Engineer: How does a nanobody grip a surface where exposed hydrophobic side chains lie among acids and lysines, whose charges are costly to bury? The target is a biotin/lipoyl-binding carrier protein from Micrococcaceae.

Target sequence: MAETIAADMGANVWKILVAPGDKVEEDDVFMILEAMKMEIPVTAEDSGTVLSIDVAEGDVVAPGQALIQFESE

Starting nanobody: QVQLQESGGGLVQPGGSLRLSCAASGSILIILGSGWYRQTPGNQRELVATISLFGNINYADSLKGRFTISRENAENTVYLQMNSLKPEDTAIYYCKYRAILPRRSLGEYWGQGTQVTVSS

Predicted structure:
Amino acid sequence: MAETIAADMGANVWKILVAPGDKVEEDDVFMILEAMKMEIPVTAEDSGTVLSIDVAEGDVVAPGQALIQFESE
Amino acid sequence: QVQLQESGGGLVQPGGSLRLSCAASGSILIILGSGWYRQTPGNQRELVATISLFGNINYADSLKGRFTISRENAENTVYLQMNSLKPEDTAIYYCKYRAILPRRSLGEYWGQGTQVTVSS
Repeated sequence: MAETIAADMGANVWKILVAPGDKVEEDDVFMILEAMKMEIPVTAEDSGTVLSIDVAEGDVVAPGQALIQFESE
Repeated sequence: QVQLQESGGGLVQPGGSLRLSCAASGSILIILGSGWYRQTPGNQRELVATISLFGNINYADSLKGRFTISRENAENTVYLQMNSLKPEDTAIYYCKYRAILPRRSLGEYWGQGTQVTVSS
């Protein structure tokens, strides 16, 4: 099932840990966002495969902005 | 695998000081945060202090500035300086790390605990 992983709030993209084609398991980390000096891991809710990455390290994202296209198993 | 090695506990008189340390070893991609908790028999572990990836520090309100958390990133080590110790500080002190391993798994890792006893 394909889905879009989106930002919950405004943040900076600090570090992206995945690439297109990567397989992940539940609770694995896609990337770390930073907001007001708080680290915000973006994690997988289910096992699956990363389809694409919509952002780059250093980007500023808004609430609801797409981060990753993901194919859950 | 992450391994935590705590040291610095022991017996001390009221008013004394101890410095706890906790070194993390193993394959670690990113340390998101580290800290110290303490526990007395029959009670839940309670927060003492944390320090986060971006440098935010939190202390339990009851410590009134007697304890200081710090870290040495080159050695993956977190410290707790405890001053003006009181008998009510007697507890097992646990270090905790929040970390991402090379396979991108996020986990919380606890030390085995070190006893601090404050008694005259």

Analyst: It needs to cover the nonpolar patches while leaving the charges partnered or wet. All structures and effects here come from computation, with none measured by experiment. Numbering runs sequentially along each chain and follows no antibody scheme.

Engineer: Take L29G, in the binder's CDR1. What does it do?

Analyst: Leu29 rests against the target's Leu17. The candidate is a poorer predicted binder. Glycine makes no lasting contact, and it may also loosen the loop.

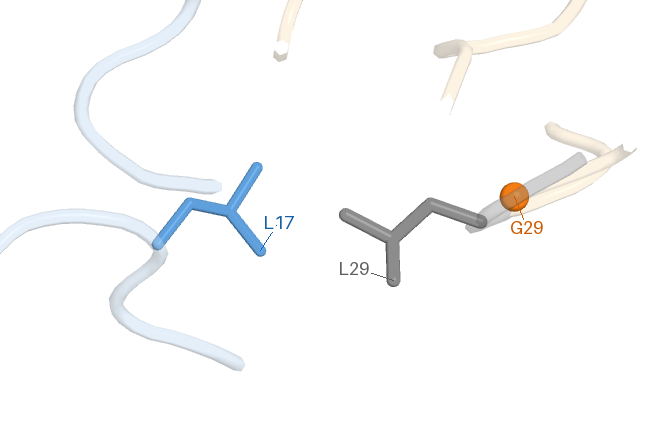
L29G near target Leu17, with the old side chain in gray, the new one in orange and target residues in blue. The close-ups each come from a single predicted structure, whose polar contacts are dashed; the text follows the consensus of the predictions, so the two can differ.

Engineer: And I30V, next door?

Analyst: Ile30 touches the target's Trp14, Leu17 and Ile32. The substitution is predicted to be tolerated. Valine keeps Trp14 and Ile32, although Leu17 loses its contact with this position and with binder Leu29, along with a hydrogen bond from binder Arg104. Those contacts seem dispensable, so glycine's cost at 29 may owe more to flexibility.

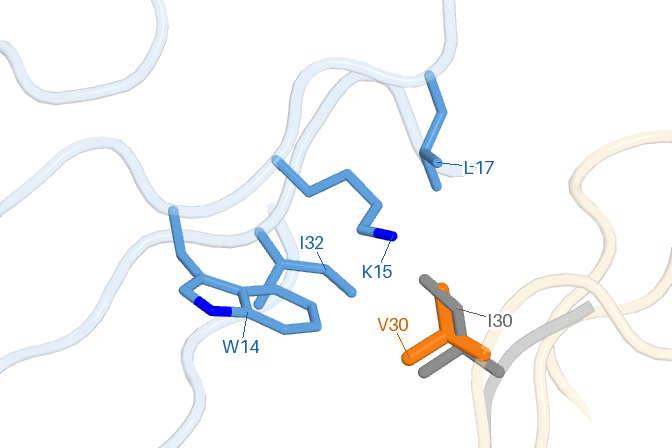
I30V with target Trp14, Lys15, Leu17 and Ile32.

Engineer: What about F54L+A99V?

Analyst: Phe54, in CDR2, lies against the target's Trp14, Glu34, Lys37, Met38 and Glu39, while Ala99, in CDR3, has no stable contact. Predicted binding is much weaker. Leu54 misses Lys37 and Met38, and CDR1 loses some packing, despite new hydrogen bonds from CDR2 to Glu39. Val99 stays off the target. The missing ring is a plausible cause, but the two changes are not separated.

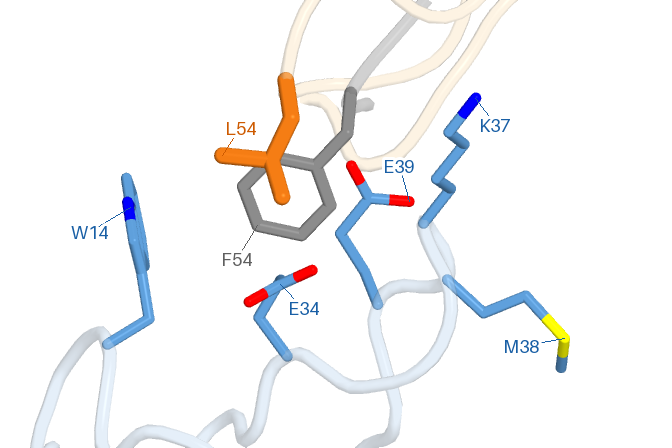
F54L with target Trp14, Glu34, Lys37, Met38 and Glu39.

Engineer: How does I100V fare in CDR3?

Analyst: Ile100 sits on the target's Leu17, Val29 and Ile32. Expected affinity is about the same. Valine retains only Val29, and binder Ile30 slips off target Ile32. Apparently this patch need not be covered completely.

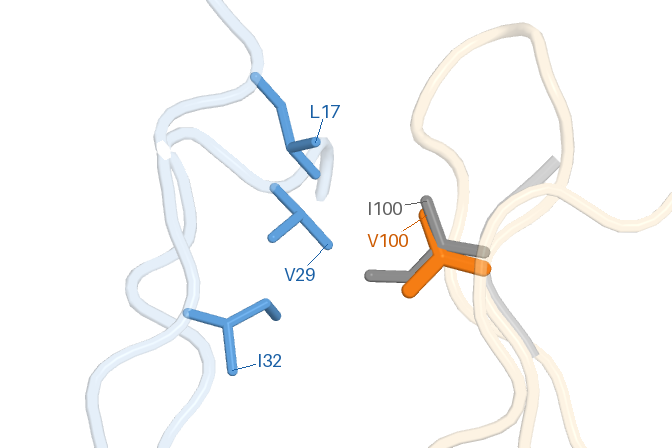
I100V with target Leu17, Val29 and Ile32.

Engineer: Suppose we combine L29F+L53R.

Analyst: Binder Leu29 meets target Leu17, and Leu53, in CDR2, meets target Trp14 and Glu39. The pair is predicted to be severely damaging. No reliable binding arrangement emerges, so there are no new contacts to read. Either extra bulk at 29 or a charge beside the tryptophan could be responsible.

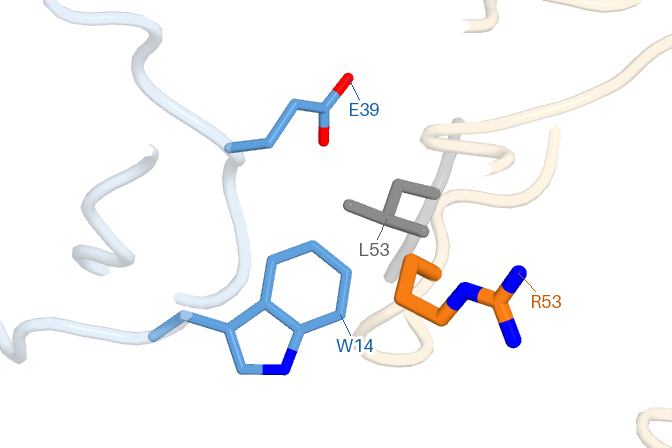
L53R with target Trp14 and Glu39.

Engineer: And L32Y+S52V?

Analyst: The binder's Leu32, in CDR1, leans on target Glu39, and its Ser52, in CDR2, only grazes Lys37 and Glu39. This candidate is a far poorer predicted binder, and its placement on the target is uncertain. Both side chains grow near Glu39, so crowding is possible, though neither can be singled out.

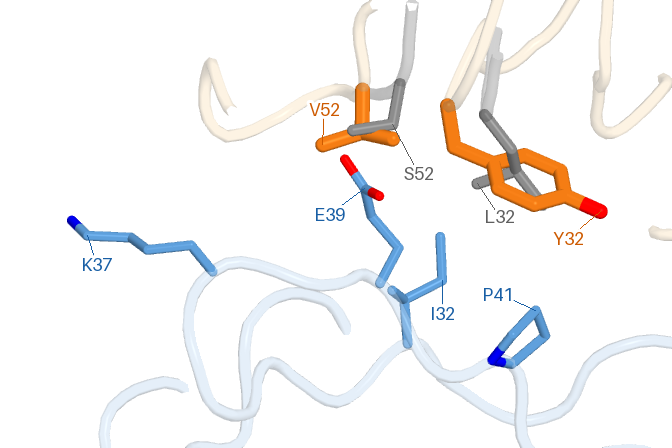
L32Y+S52V with target Ile32, Lys37, Glu39 and Pro41.

Engineer: There are glutamates around binder position 54. What happens with F54R?

Analyst: Phe54 contacts both, the target's Glu34 and Glu39, as well as Trp14, Lys37 and Met38. Arginine is expected to reduce affinity sharply, and no dependable complex is modelled. The ring probably lies on the tryptophan and the nonpolar parts of its neighbors, a fit that a flexible, charged chain cannot reproduce.

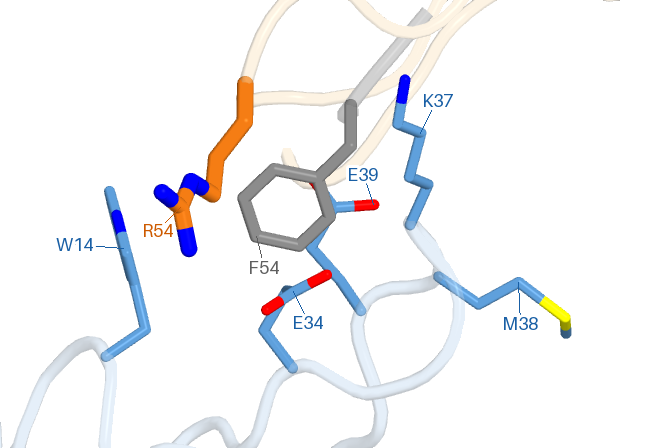
F54R with target Trp14, Glu34, Lys37, Met38 and Glu39.

Engineer: What does R104L+L106F do in CDR3?

Analyst: Arg104 forms a salt bridge with target Asp22, hydrogen bonds to the backbone of Leu17, packs against Leu17 and Val18, and pairs its own backbone with that of Val29. Leu106 brushes target Asp27, Val29 and Pro41. Together the substitutions are predicted to diminish binding. Leu104 keeps the backbone pairing and touches Leu17 and Asp28, but loses the salt bridge and the side-chain hydrogen bond. Phe106 remains peripheral, and contacts shift in the other loops. Losing arginine's polar links is the likely cost, although Phe106 may contribute.

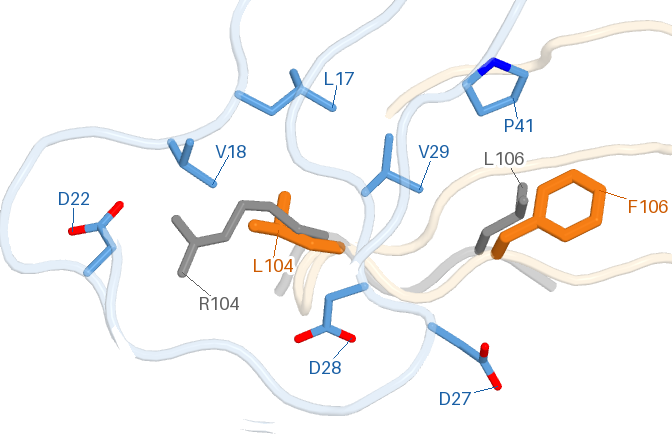
R104L+L106F with target Leu17, Val18, Asp22, Asp27, Asp28, Val29 and Pro41.

Engineer: How about F54W?

Analyst: The binder's Phe54 spans the target's Trp14, Glu34, Lys37, Met38 and Glu39. With tryptophan, predicted binding is far weaker. It touches the very same residues, so the contacts do not explain the drop. Perhaps the larger ring fits less comfortably.

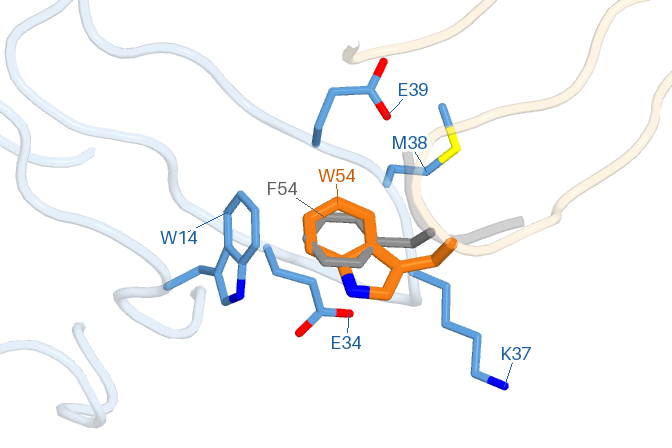
F54W with target Trp14, Glu34, Lys37, Met38 and Glu39.

Engineer: And L32R on its own?

Analyst: Binder Leu32 lies against target Glu39. The substitution is predicted to be damaging, even though arginine forms a salt bridge with Glu39 and reaches Pro41. The binder's Arg98 already pairs with that glutamate, so a second, bulky cation may add crowding and a cost for shedding water that outweigh the attraction.

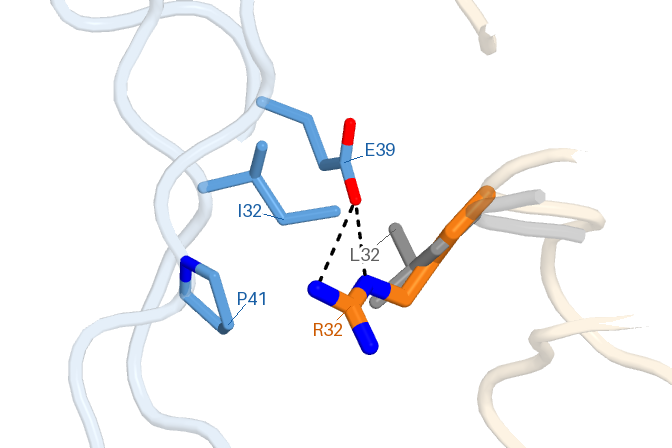
L32R with target Ile32, Glu39 and Pro41.

Engineer: What comes of P102R?

Analyst: Pro102, in CDR3, makes no persistent contact with the target. This candidate is a better predicted binder and becomes the parent sequence. Arg102 makes none either, and binder Arg104 loses its hydrogen bond to target Leu17, so contacts do not account for the gain. A freer backbone or long-range attraction to the acidic target might.

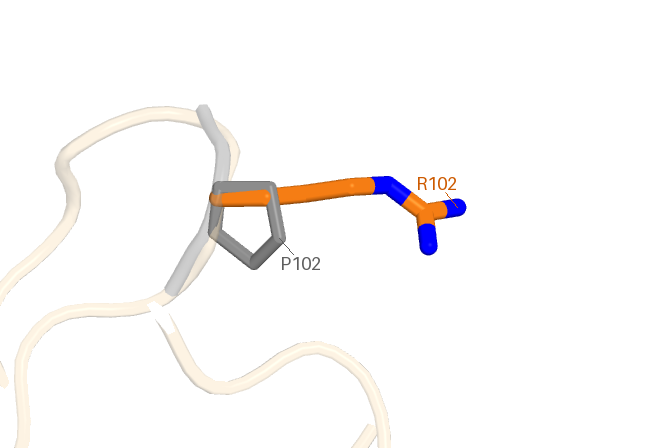
P102R, with no target residue close enough to be drawn.

Engineer: Then R103N, on that parent sequence?

Analyst: Binder Arg103 only skims target Asp28. Asparagine is predicted to boost binding, and it is carried forward too. It also just skims Asp28, but Arg104 regains its hydrogen bond to the Leu17 backbone. Breaking up three consecutive arginines may help the loop settle. Evidently, more positive charge is not always favored.

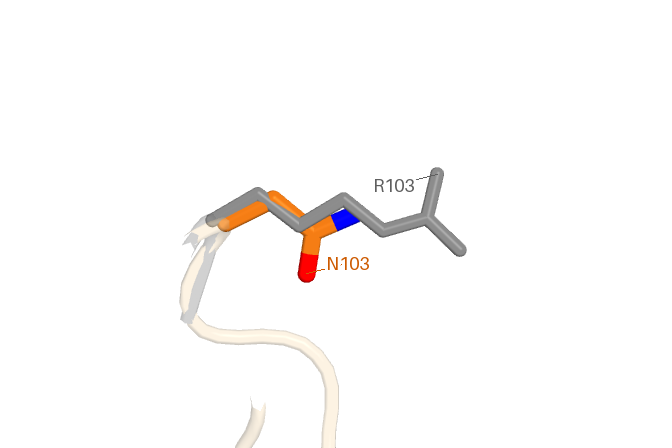
R103N, with no target residue near enough to be shown.

Engineer: How does I30V behave in this setting?

Analyst: Binder Ile30 now contacts the target's Lys15, Leu17 and Ile32. Predicted binding is essentially unchanged, and the parent sequence stands. Valine touches Trp14 and Ile32 instead, which appears to serve about equally well.

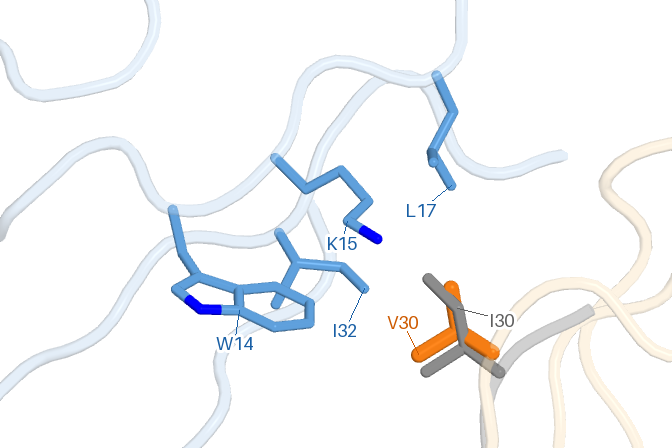
I30V with target Trp14, Lys15, Leu17 and Ile32.

Engineer: What about S52L+N56V in CDR2?

Analyst: Ser52 makes glancing contact with the target's Lys37 and Glu39, and Asn56 hydrogen bonds to the Lys37 backbone. The pair is expected to enhance affinity and joins the parent sequence. Leu52 packs against Met38 and Glu39, while Val56 trades the hydrogen bond for packing on Lys37. Nonpolar contact may be worth more here than a bond that competes with water, but the gain belongs to the pair.

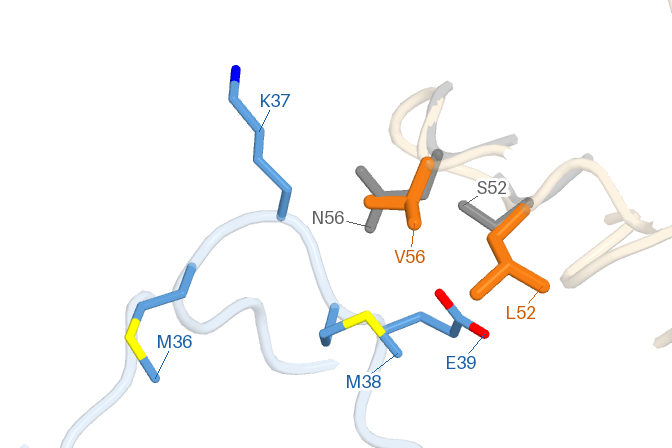
S52L+N56V with target Met36, Lys37, Met38 and Glu39.

Engineer: With those neighbors in place, what does F54I do?

Analyst: Phe54 still covers the target's Trp14, Glu34, Lys37, Met38 and Glu39. Isoleucine is predicted to diminish binding greatly and gives no trustworthy pose. Taken with the other replacements, this suggests that the site needs phenylalanine's particular size and flat shape, beyond being hydrophobic or aromatic.

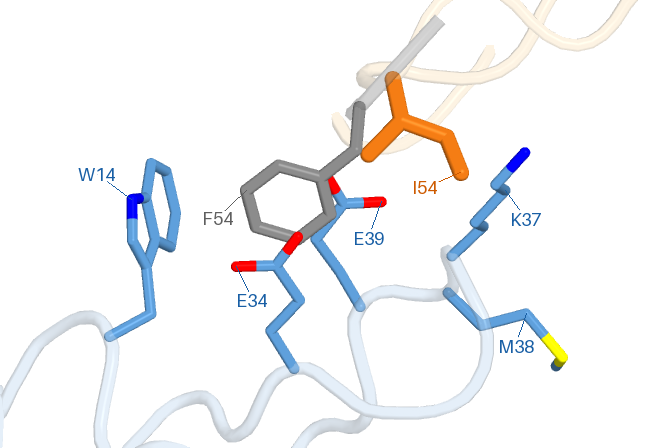
F54I with target Trp14, Glu34, Lys37, Met38 and Glu39.

Engineer: And L52A?

Analyst: Binder Leu52 rests on target Met38 and Glu39. Alanine is predicted to be tolerated, and the parent sequence keeps leucine. Ala52 hardly reaches Glu39, so leucine's packing seems unnecessary. The earlier gain may come from Val56 or from removing serine's hydroxyl.

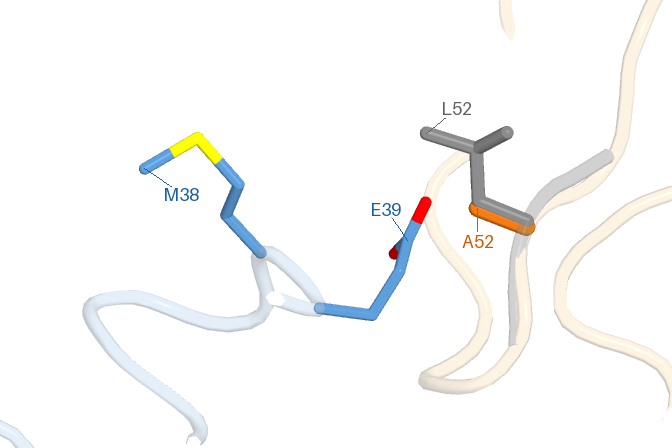
L52A with target Met38 and Glu39.

Engineer: Does I30V matter now that CDR2 has changed?

Analyst: Here binder Ile30 touches the target's Trp14, Lys15, Leu17 and Ile32. The candidate is neither a better nor a poorer predicted binder. Valine holds Trp14 and Ile32, which again appears sufficient.

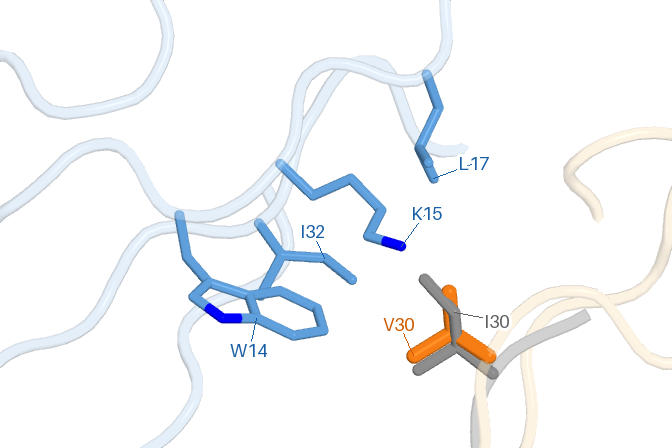
I30V with target Trp14, Lys15, Leu17 and Ile32.

Engineer: What if it comes as I30V+S34Q?

Analyst: Ile30 starts with those same contacts, and the binder's Ser34, also in CDR1, has no regular partner on the target. Predicted binding stays about level, so neither substitution is kept. Val30 touches Trp14 and Ile32, and binder Val56 loses its contact with Lys37. Gln34 stays clear of the target, which probably explains why it is accommodated.

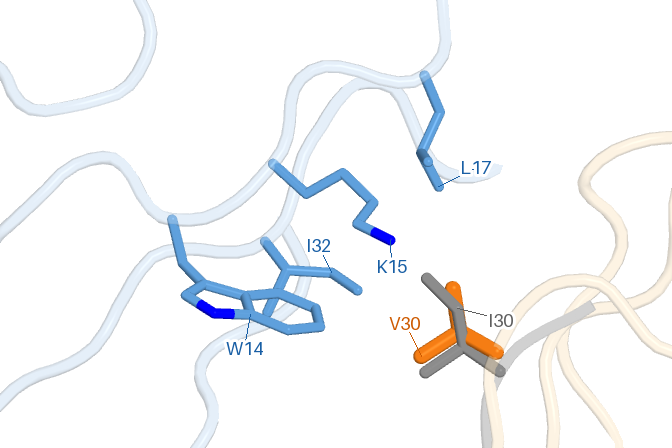
I30V with target Trp14, Lys15, Leu17 and Ile32.

Engineer: And L52A+I100V?

Analyst: Binder Leu52 contacts target Met38 and Glu39, and Ile100 contacts target Leu17, Val29 and Ile32. Shortening both is expected to leave affinity much as it is, and the parent sequence is retained. Ala52 just grazes Glu39, and Val100 keeps only Val29. Both positions seem to have packing to spare.

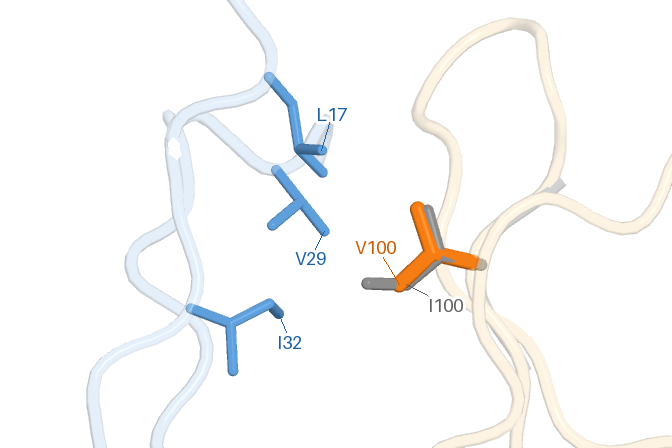
I100V with target Leu17, Val29 and Ile32.

Engineer: Which design is best overall?

Analyst: The one carrying S52L+N56V+P102R+R103N. It is a far better predicted binder than the start, with a confidently modelled interface.

Its sequence: QVQLQESGGGLVQPGGSLRLSCAASGSILIILGSGWYRQTPGNQRELVATILLFGVINYADSLKGRFTISRENAENTVYLQMNSLKPEDTAIYYCKYRAILRNRSLGEYWGQGTQVTVSS

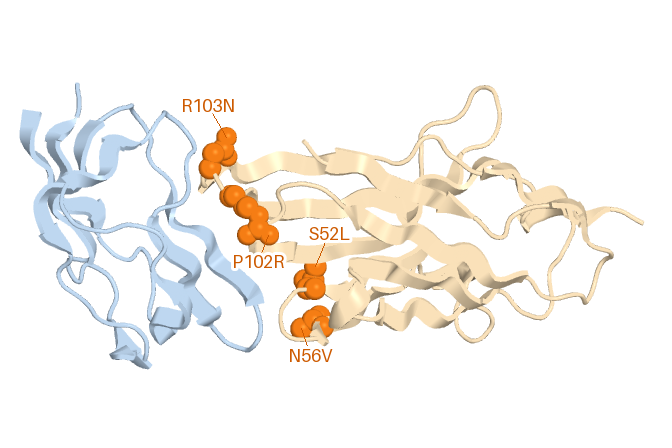
The whole final complex, with the target in pale blue, the binder in pale orange and the side chains that differ from the start as orange spheres.

Engineer: So what does this target want from a binder?

Analyst: Above all, the predictions favor phenylalanine at binder position 54, against the target's Trp14 and its Lys37 to Glu39 stretch, with nonpolar neighbors at 52, 53 and 56. They favor keeping Leu29 and modest hydrophobic side chains at 30 and 100, where isoleucine or valine serves on the target patch around Leu17 and Ile32.

The modelled polar anchors are binder Arg104, paired with target Asp22 and the nearby backbone, and binder Arg98, paired with target Glu39, although Arg98 is never varied. Arg102 and Asn103 are favored despite making little or no contact.

The predictions argue against replacing Phe54, putting glycine at 29 or arginine at 32, and making the combined changes L29F+L53R, L32Y+S52V or R104L+L106F. A nearby acid on this target is not reason enough to add an arginine.